# Side-chain substitutions at an antibody interface with a Roadblock/LAMTOR2 protein

The target was an archaeal Roadblock/LAMTOR2 domain-containing protein: MSSRKSTKVALEEILLELEKSDPDIEASALVRRDGLIMAAALPEGIDKTLVAAMTAAVLNIGSRALEELKRGSLKELLVRGENGLICIMRATSDSVLSTIVRSEANIGLVLVEMRKAVQKISQILT

Starting antibody Fv (VH and VL, each numbered sequentially): VH: EVQLVESGGGLVQPGRSLRLSCTTSGFTFSNKVISWFRQAPGKGLEWVGFILSYDGKVTAEYAAFVKGRFTISRDDSRSIAYLQMTSLKPEDTAVYYCSRVNGVFDGIAYWGQGTLVTVSS VL: DILMTQTPLSLSVTPGQPASISCKSSQSLLDDDGYIDLYWYLQKPGQSPQLLIYEVSNRASGVPERFSGSGSGTDFTLKIRRVEAEDVGVYYCMQTFSDSDTFGQGTKVEIK

The predicted pose of the binder on its target:
């Protein structure tokens, strides 16, 4: 196994731990700003390429809005729909942690667990 | 600043053993991939292997030409990686480098200055 | 193991002229996640290797804009738009797609 793929396995273990910490977290992925996936823990049938591309698109729009309105660098972004949420949190300067979350989730608790995961991810990547 | 310094090279006879050290500073050593490369005199670069330690689990991979003879290990408390070489052959003669390679994740890959191992009668 | 073949193996360039180095892999380096695990290194005389290009075309930090990488699948190219004296050394392509990292043979670049 290459060193990149071995690092990917370690990142996937962090994502699986995150999902186990809160049953309302249904899926997670670590995504680069350019839309490439770094690691994923997704249910069968979910297209990881699509998740990564959509996460990057949403991130870039949110980041641009914050920049234009002089609100600083993006830290977190929440997209709430009728049937759940997408939570995006900065992991490194060029990557984000993305989660798919059930509607009834306690978002405060989800964000706490995401911050813990980001800290572990950052230790590997920086 | 990030530094990696190799040590422990020297002249050894075929069939003997030698342990190289990679002393690191300027970054958080734990959870990082540390790689070993080598370069025979006048020749190109070759990968030797890597070690990753995460959450108490250790993963190491080796090039086929050293598998079973070389072992990579690490001491996170001292921020040192090791390359234990056994059953050395003349074709193992090379400058050995340790590195922190950031392949897919951006950043400058950091290389030590190298340490020469000469395997000769 | 994936064989990496560089051409040419030696290149003598007048300062200010372009240089181009080809690297071919024995199989595609494109993985399931869309990464192409192809890298370029420069080893200047008497120095350790240094990363120039990661993932085909991204310049590493501090690498001048005169360096560019391109390619896909199995065919990759490093270009130096205007060679300078400090660009002398041996250039290597490397893949990390397989279980074993492998380098090309190296291309020695010299100034005329």

Nothing was measured experimentally; all structures and binding effects are computational predictions.

## The VL loops and CDR-H1

Trial 1 combined VL Y35F and D99L. VL Tyr35 lay against target Arg4, Arg32, Leu36 and Ile37 and hydrogen-bonded to the Ile37 backbone, while VL Asp99 bonded to the backbone of target Met1. Predicted affinity fell, so the starting design remained the parent sequence. Phe35 touched target Leu36 and Met38, and Leu99 still touched Met1, but both hydrogen bonds were gone. Removing polar groups that paired with exposed backbone was the likely cost.

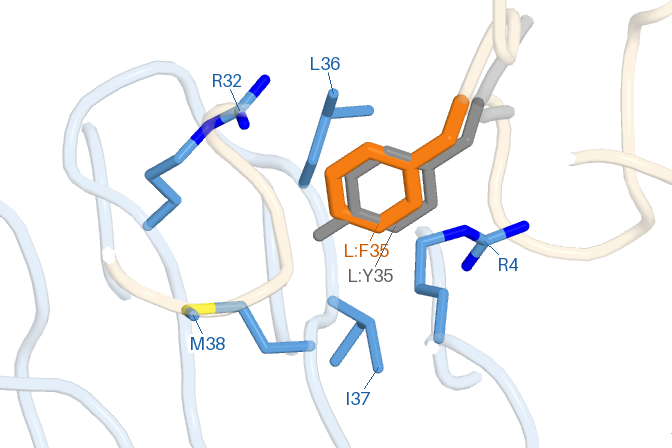
VL Y35F, with the old side chain in gray, the new one in orange, and target Arg4, Arg32, Leu36, Ile37 and Met38 in blue. Dashes in these pictures mark polar contacts in a single prediction; some don't hold up in repeat predictions, and the text doesn't count them.

Trial 2 made VH K32L, replacing a lysine that hydrogen-bonded to the backbone of target Gln123 and Thr126. The variant was inferior by the score and was dropped. Leu32 only grazed target Gln123 and Ile124. A leucine side chain cannot donate hydrogen bonds, and new packing elsewhere apparently did not compensate in this background.

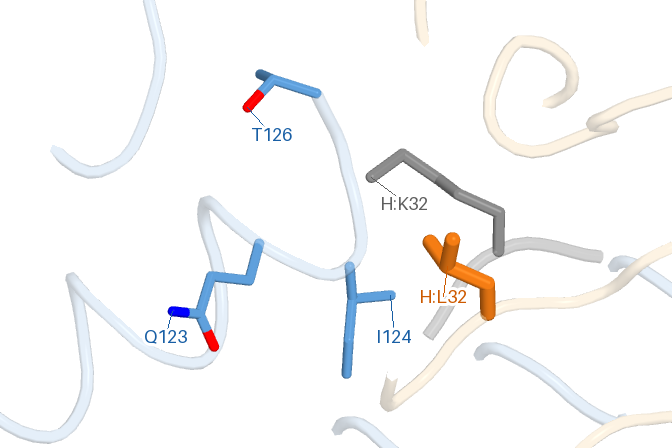
VH K32L beside target Gln123, Ile124 and Thr126.

## CDR-H2, CDR-H3 and the neighboring VL residues

In trial 3, VH L52F replaced a leucine resting on target Ser6. The substitution was predicted to stabilize the complex and entered the parent sequence. Phe52 kept Ser6 and extended to target Thr7 and Ala10. These small helical residues probably left room for a broad ring to cover more surface.

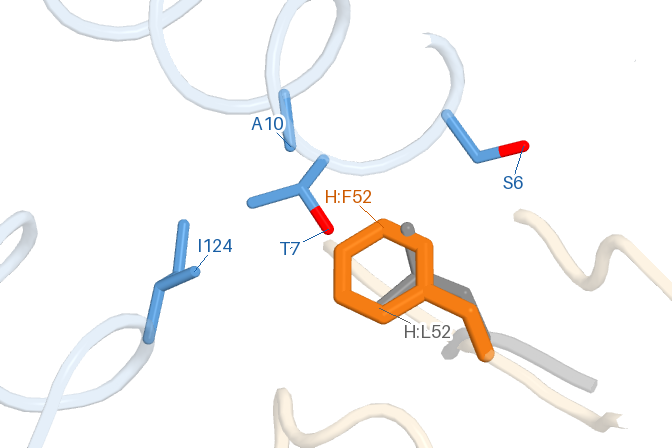
VH L52F with target Ser6, Thr7, Ala10 and Ile124.

Trial 4 paired VH G103Y and V104L. Gly103 had no persistent target contact, and Val104 leaned on target Arg4. Predicted affinity rose, and both substitutions were carried forward. Tyr103 merely brushed target Ser3 and Arg4, whereas Leu104 contacted target Arg4, Thr7 and Met38 and hydrogen-bonded through its backbone to Arg32. The leucine's longer reach may have helped, but neither substitution was tested alone.

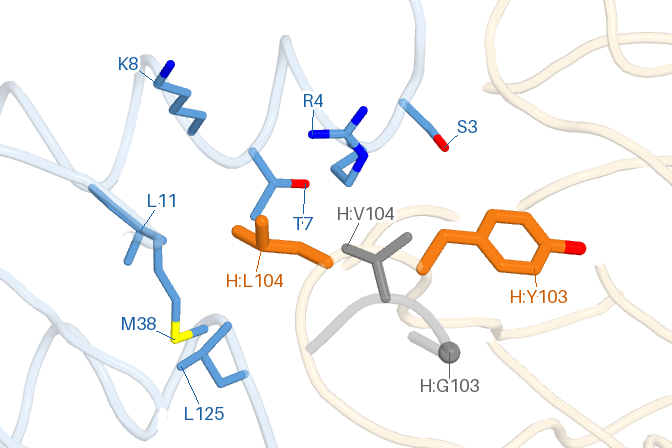
VH V104L and G103Y near target Ser3, Arg4, Thr7 and Met38.

Trial 5 combined VH L104V with VL D31K and G34R. Leu104 held the contacts just described, Asp31 formed a salt bridge with target Arg4, and Gly34 skimmed target Leu36. The result was far inferior by the score and was discarded. Val104 still packed against the target but lacked the Arg32 bond, Lys31 found no steady partner, and Arg34 scarcely reached target Thr49. VL Asp33 also lost its bridge to target Lys48. Adding positive charge near this basic patch was plausibly unfavorable.

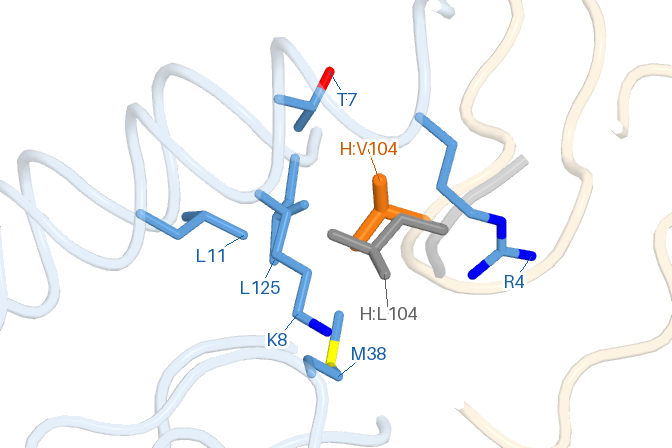
VH L104V among target Arg4, Thr7, Met38 and Leu125.

Trial 6 introduced VH Y54L with VL D31G and T96P. Tyr54 covered target Ala10, Ile14 and Ile124, Asp31 paired with target Arg4, and Thr96 lightly touched target Ser2. Predicted affinity fell sharply, and the parent sequence stood. Leu54 missed Ile14, Gly31 lost the salt bridge, and Pro96 made only glancing contacts. Although VL Asp33 picked up Arg4, the reduced hydrophobic coverage and missing carboxylate may have outweighed this.

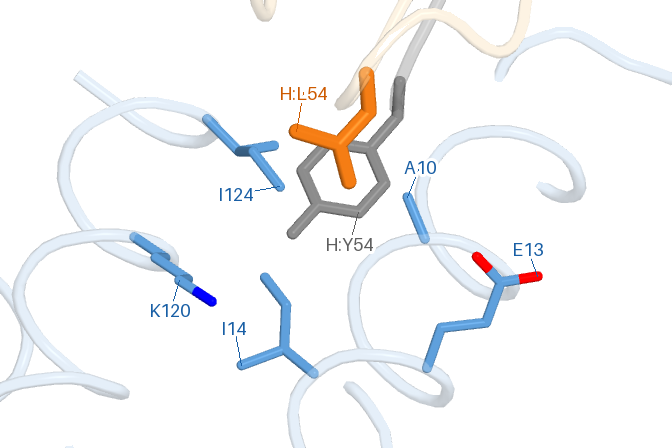
VH Y54L facing target Ala10, Ile14 and Ile124.

Trial 7 brought together VH Y103A, VH F105N and VL D101Y. Tyr103 grazed target Ser3 and Arg4, Phe105 lay against target Met38, Thr92, Asp94 and Leu125, and Asp101 had no lasting contact. This combination was superior by the score and became the parent sequence. Ala103 nestled against target Thr7, Ile124 and Leu125, and the Asn105 backbone bonded to target Arg4. Tyr101 rested on target Ser2 and hydrogen-bonded to the side chain and backbone of Ser3. A slimmer CDR-H3 may have seated more closely, though the individual contributions were unresolved.

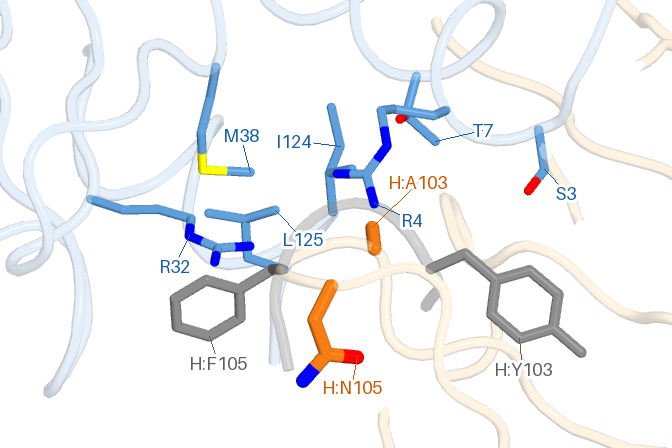
VH F105N and Y103A with target Arg4, Thr7, Met38, Ile124 and Leu125.

## Around the target's termini and Arg32

Trial 8 made VH T28D and N31K. Thr28 just reached target Gln123, and Asn31 lay against Gln123 and Ile124. Predicted affinity was essentially unchanged, and neither substitution was kept. Asp28 made no steady contact, while Lys31 touched the same residues as the asparagine. Neither new charge formed a salt bridge with the target, which may explain the indifference.

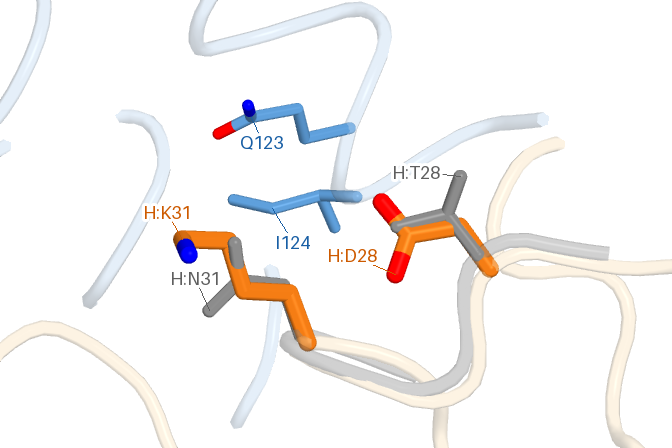
VH N31K and T28D near target Gln123 and Ile124.

Trial 9 joined VH N105R to VL T96Y and Y101G. The Asn105 backbone bonded to target Arg4, Thr96 brushed target Ser2, and Tyr101 engaged Ser2 and Ser3. The set was predicted to destabilize the complex greatly and was rejected. Arg105 formed salt bridges with target Asp34 and Asp94 but pressed against the like-charged Arg32. Tyr96 bonded to Ser3, Gly101 lost contact, and VH Ala103 left target Ile124 and Leu125. Repulsion and lost packing probably outweighed the new bonds.

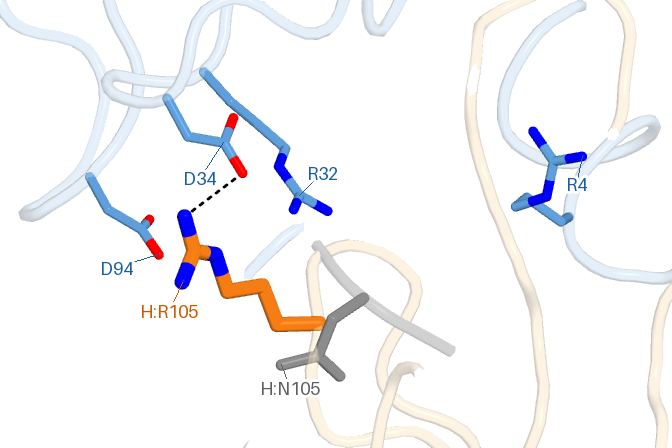
VH N105R among target Arg4, Arg32, Asp34 and Asp94.

Trial 10 tested VH F50L with VL S98V. Phe50 supported target Ser2 and Ser3, while Ser98 only skimmed Ser2. Predicted affinity fell, leaving the parent sequence in place. Leu50 made faint contacts along the target's N-terminus, Val98 made no steady ones, and VH Glu61 lost its bond to the target Met1 backbone. The ring may have served as a platform for this segment.

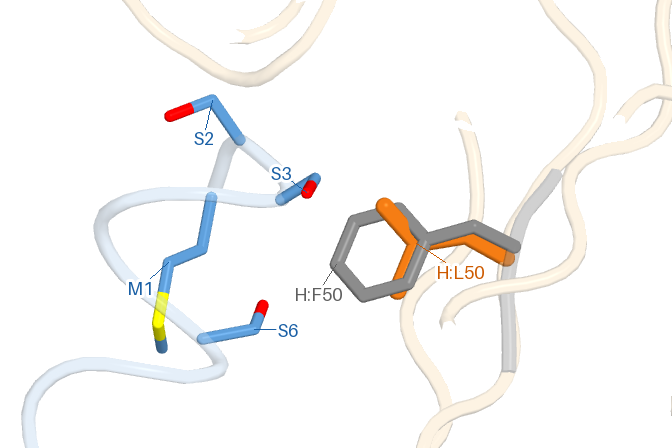
VH F50L beside target Met1, Ser2, Ser3 and Ser6.

Trial 11 combined VH K32L with VL Y101Q. Lys32 bonded to the backbone of target Gln123, and Tyr101 held target Ser2 and Ser3. The variant was about equal by the score and was not adopted. Both new residues only grazed the target, and their predecessors' hydrogen bonds disappeared. The contacts did not explain this tolerance, especially as K32L alone had been unfavorable in the starting design.

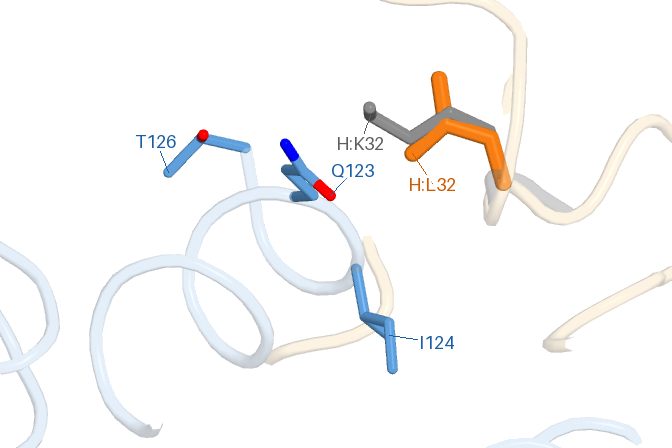
VH K32L with target Gln123, Ile124 and Thr126.

## The surface around target Ile14, Met38 and Ile124

Trial 12 comprised VH A103V, VH D106W and VL Y35I. Ala103 touched target Thr7, Ile124 and Leu125, and Asp106 bonded to target Ser3 and lay against Arg4. Tyr35 retained its original contacts, including the bond to target Ile37. Predicted affinity fell steeply, and nothing was retained. Val103 lost Thr7, Trp106 covered Ser3, Arg4 and Thr7 without the hydrogen bond, and Ile35 kept only target Leu36. As in trial 1, trading hydrogen bonds for nonpolar contact was a likely cause.

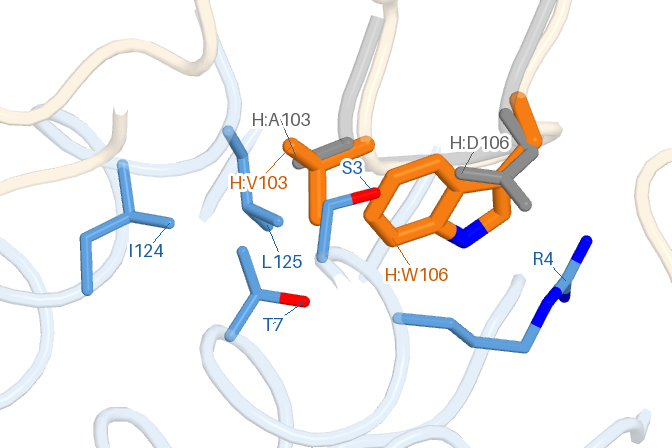
VH A103V and D106W near target Ser3, Arg4, Thr7, Ile124 and Leu125.

Trial 13 made VH Y54N and L104N. Tyr54 covered target Ala10, Ile14 and Ile124, while Leu104 contacted target Arg32, Met38 and Asp94. The pair was predicted to destabilize the complex strongly and was set aside. The antibody shifted on the target: Asn54 touched Ile14 and bonded to target Glu17, and Asn104 bonded to the backbone of target Leu125. Small polar amides presumably could not replace the hydrophobic packing.

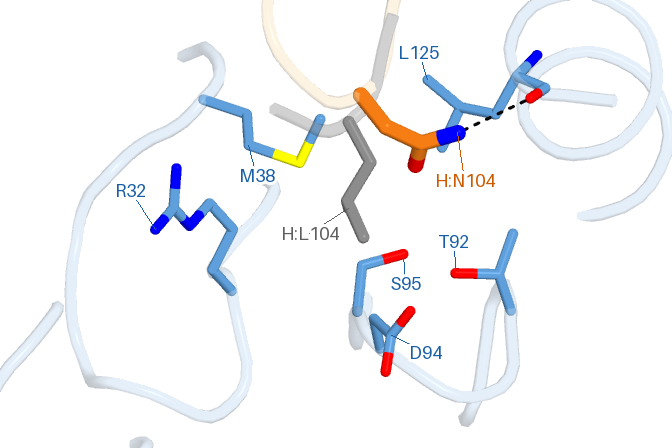
VH L104N with target Arg32, Met38, Asp94 and Leu125.

Trial 14 combined VH F52L and Y54F with VL Y101D. Phe52 spanned target Ser6, Thr7, Ala10 and Ile124, Tyr54 covered the adjoining patch, and Tyr101 engaged target Ser2 and Ser3. Predicted affinity held roughly level, and the parent sequence was retained. Phe54 preserved the tyrosine's contacts, suggesting that the ring mattered more than the hydroxyl. Leu52 reached only Ser6, and Asp101 had no steady contact. VH Asp55 was no longer close to the like-charged target Glu17, but the contacts did not clearly explain why the losses were tolerated.

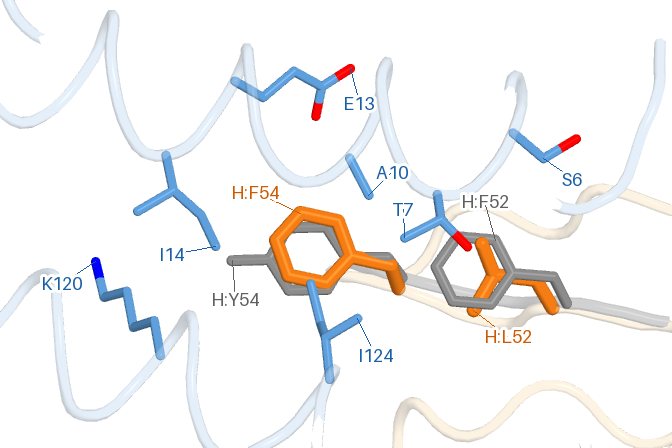
VH Y54F and F52L facing target Ser6, Thr7, Ala10, Ile14 and Ile124.

## The whole interface

The best design came from trial 7 and was far superior to the start by the score, with a confidently predicted interface. It differed from the start by VH L52F, G103A, V104L and F105N, and VL D101Y.

Final sequence: VH: EVQLVESGGGLVQPGRSLRLSCTTSGFTFSNKVISWFRQAPGKGLEWVGFIFSYDGKVTAEYAAFVKGRFTISRDDSRSIAYLQMTSLKPEDTAVYYCSRVNALNDGIAYWGQGTLVTVSS VL: DILMTQTPLSLSVTPGQPASISCKSSQSLLDDDGYIDLYWYLQKPGQSPQLLIYEVSNRASGVPERFSGSGSGTDFTLKIRRVEAEDVGVYYCMQTFSDSYTFGQGTKVEIK

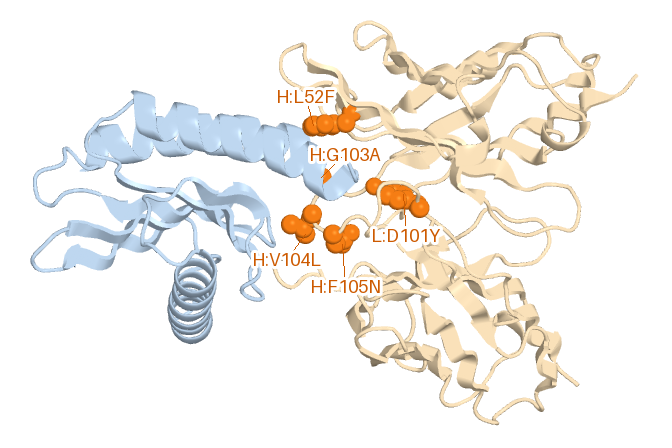
The final complex, with the target in pale blue, the binder in pale orange, and side chains that differ from the start as orange spheres.

For this target, the predictions favored aromatic rings at VH 50, 52 and 54, along the N-terminal segment and helix. Only Phe52 was isolated as a gain, and its reversal was tolerated alongside other substitutions. In CDR-H3, they favored a combination of small Ala103, hydrophobic Leu104, neutral Asn105 and hydrogen-bonding Asp106.

In VL, the favored designs kept Tyr35 bonded to the target Ile37 backbone and Asp99 to the target's N-terminus. Acidic VL residues at 33, 37 and 55 met the basic patch formed by target Arg4, Lys8, Arg32 and Lys48. VL Tyr101 appeared replaceable despite its hydrogen bonds, as did VH Thr28 and Asn31.

Mostly on the evidence of combined substitutions, the predictions argued against removing VL Asp31, adding positive charge near the basic patch, replacing the rings at VH 50, VH 54 or VL 35 with smaller side chains, and making VH 104 polar.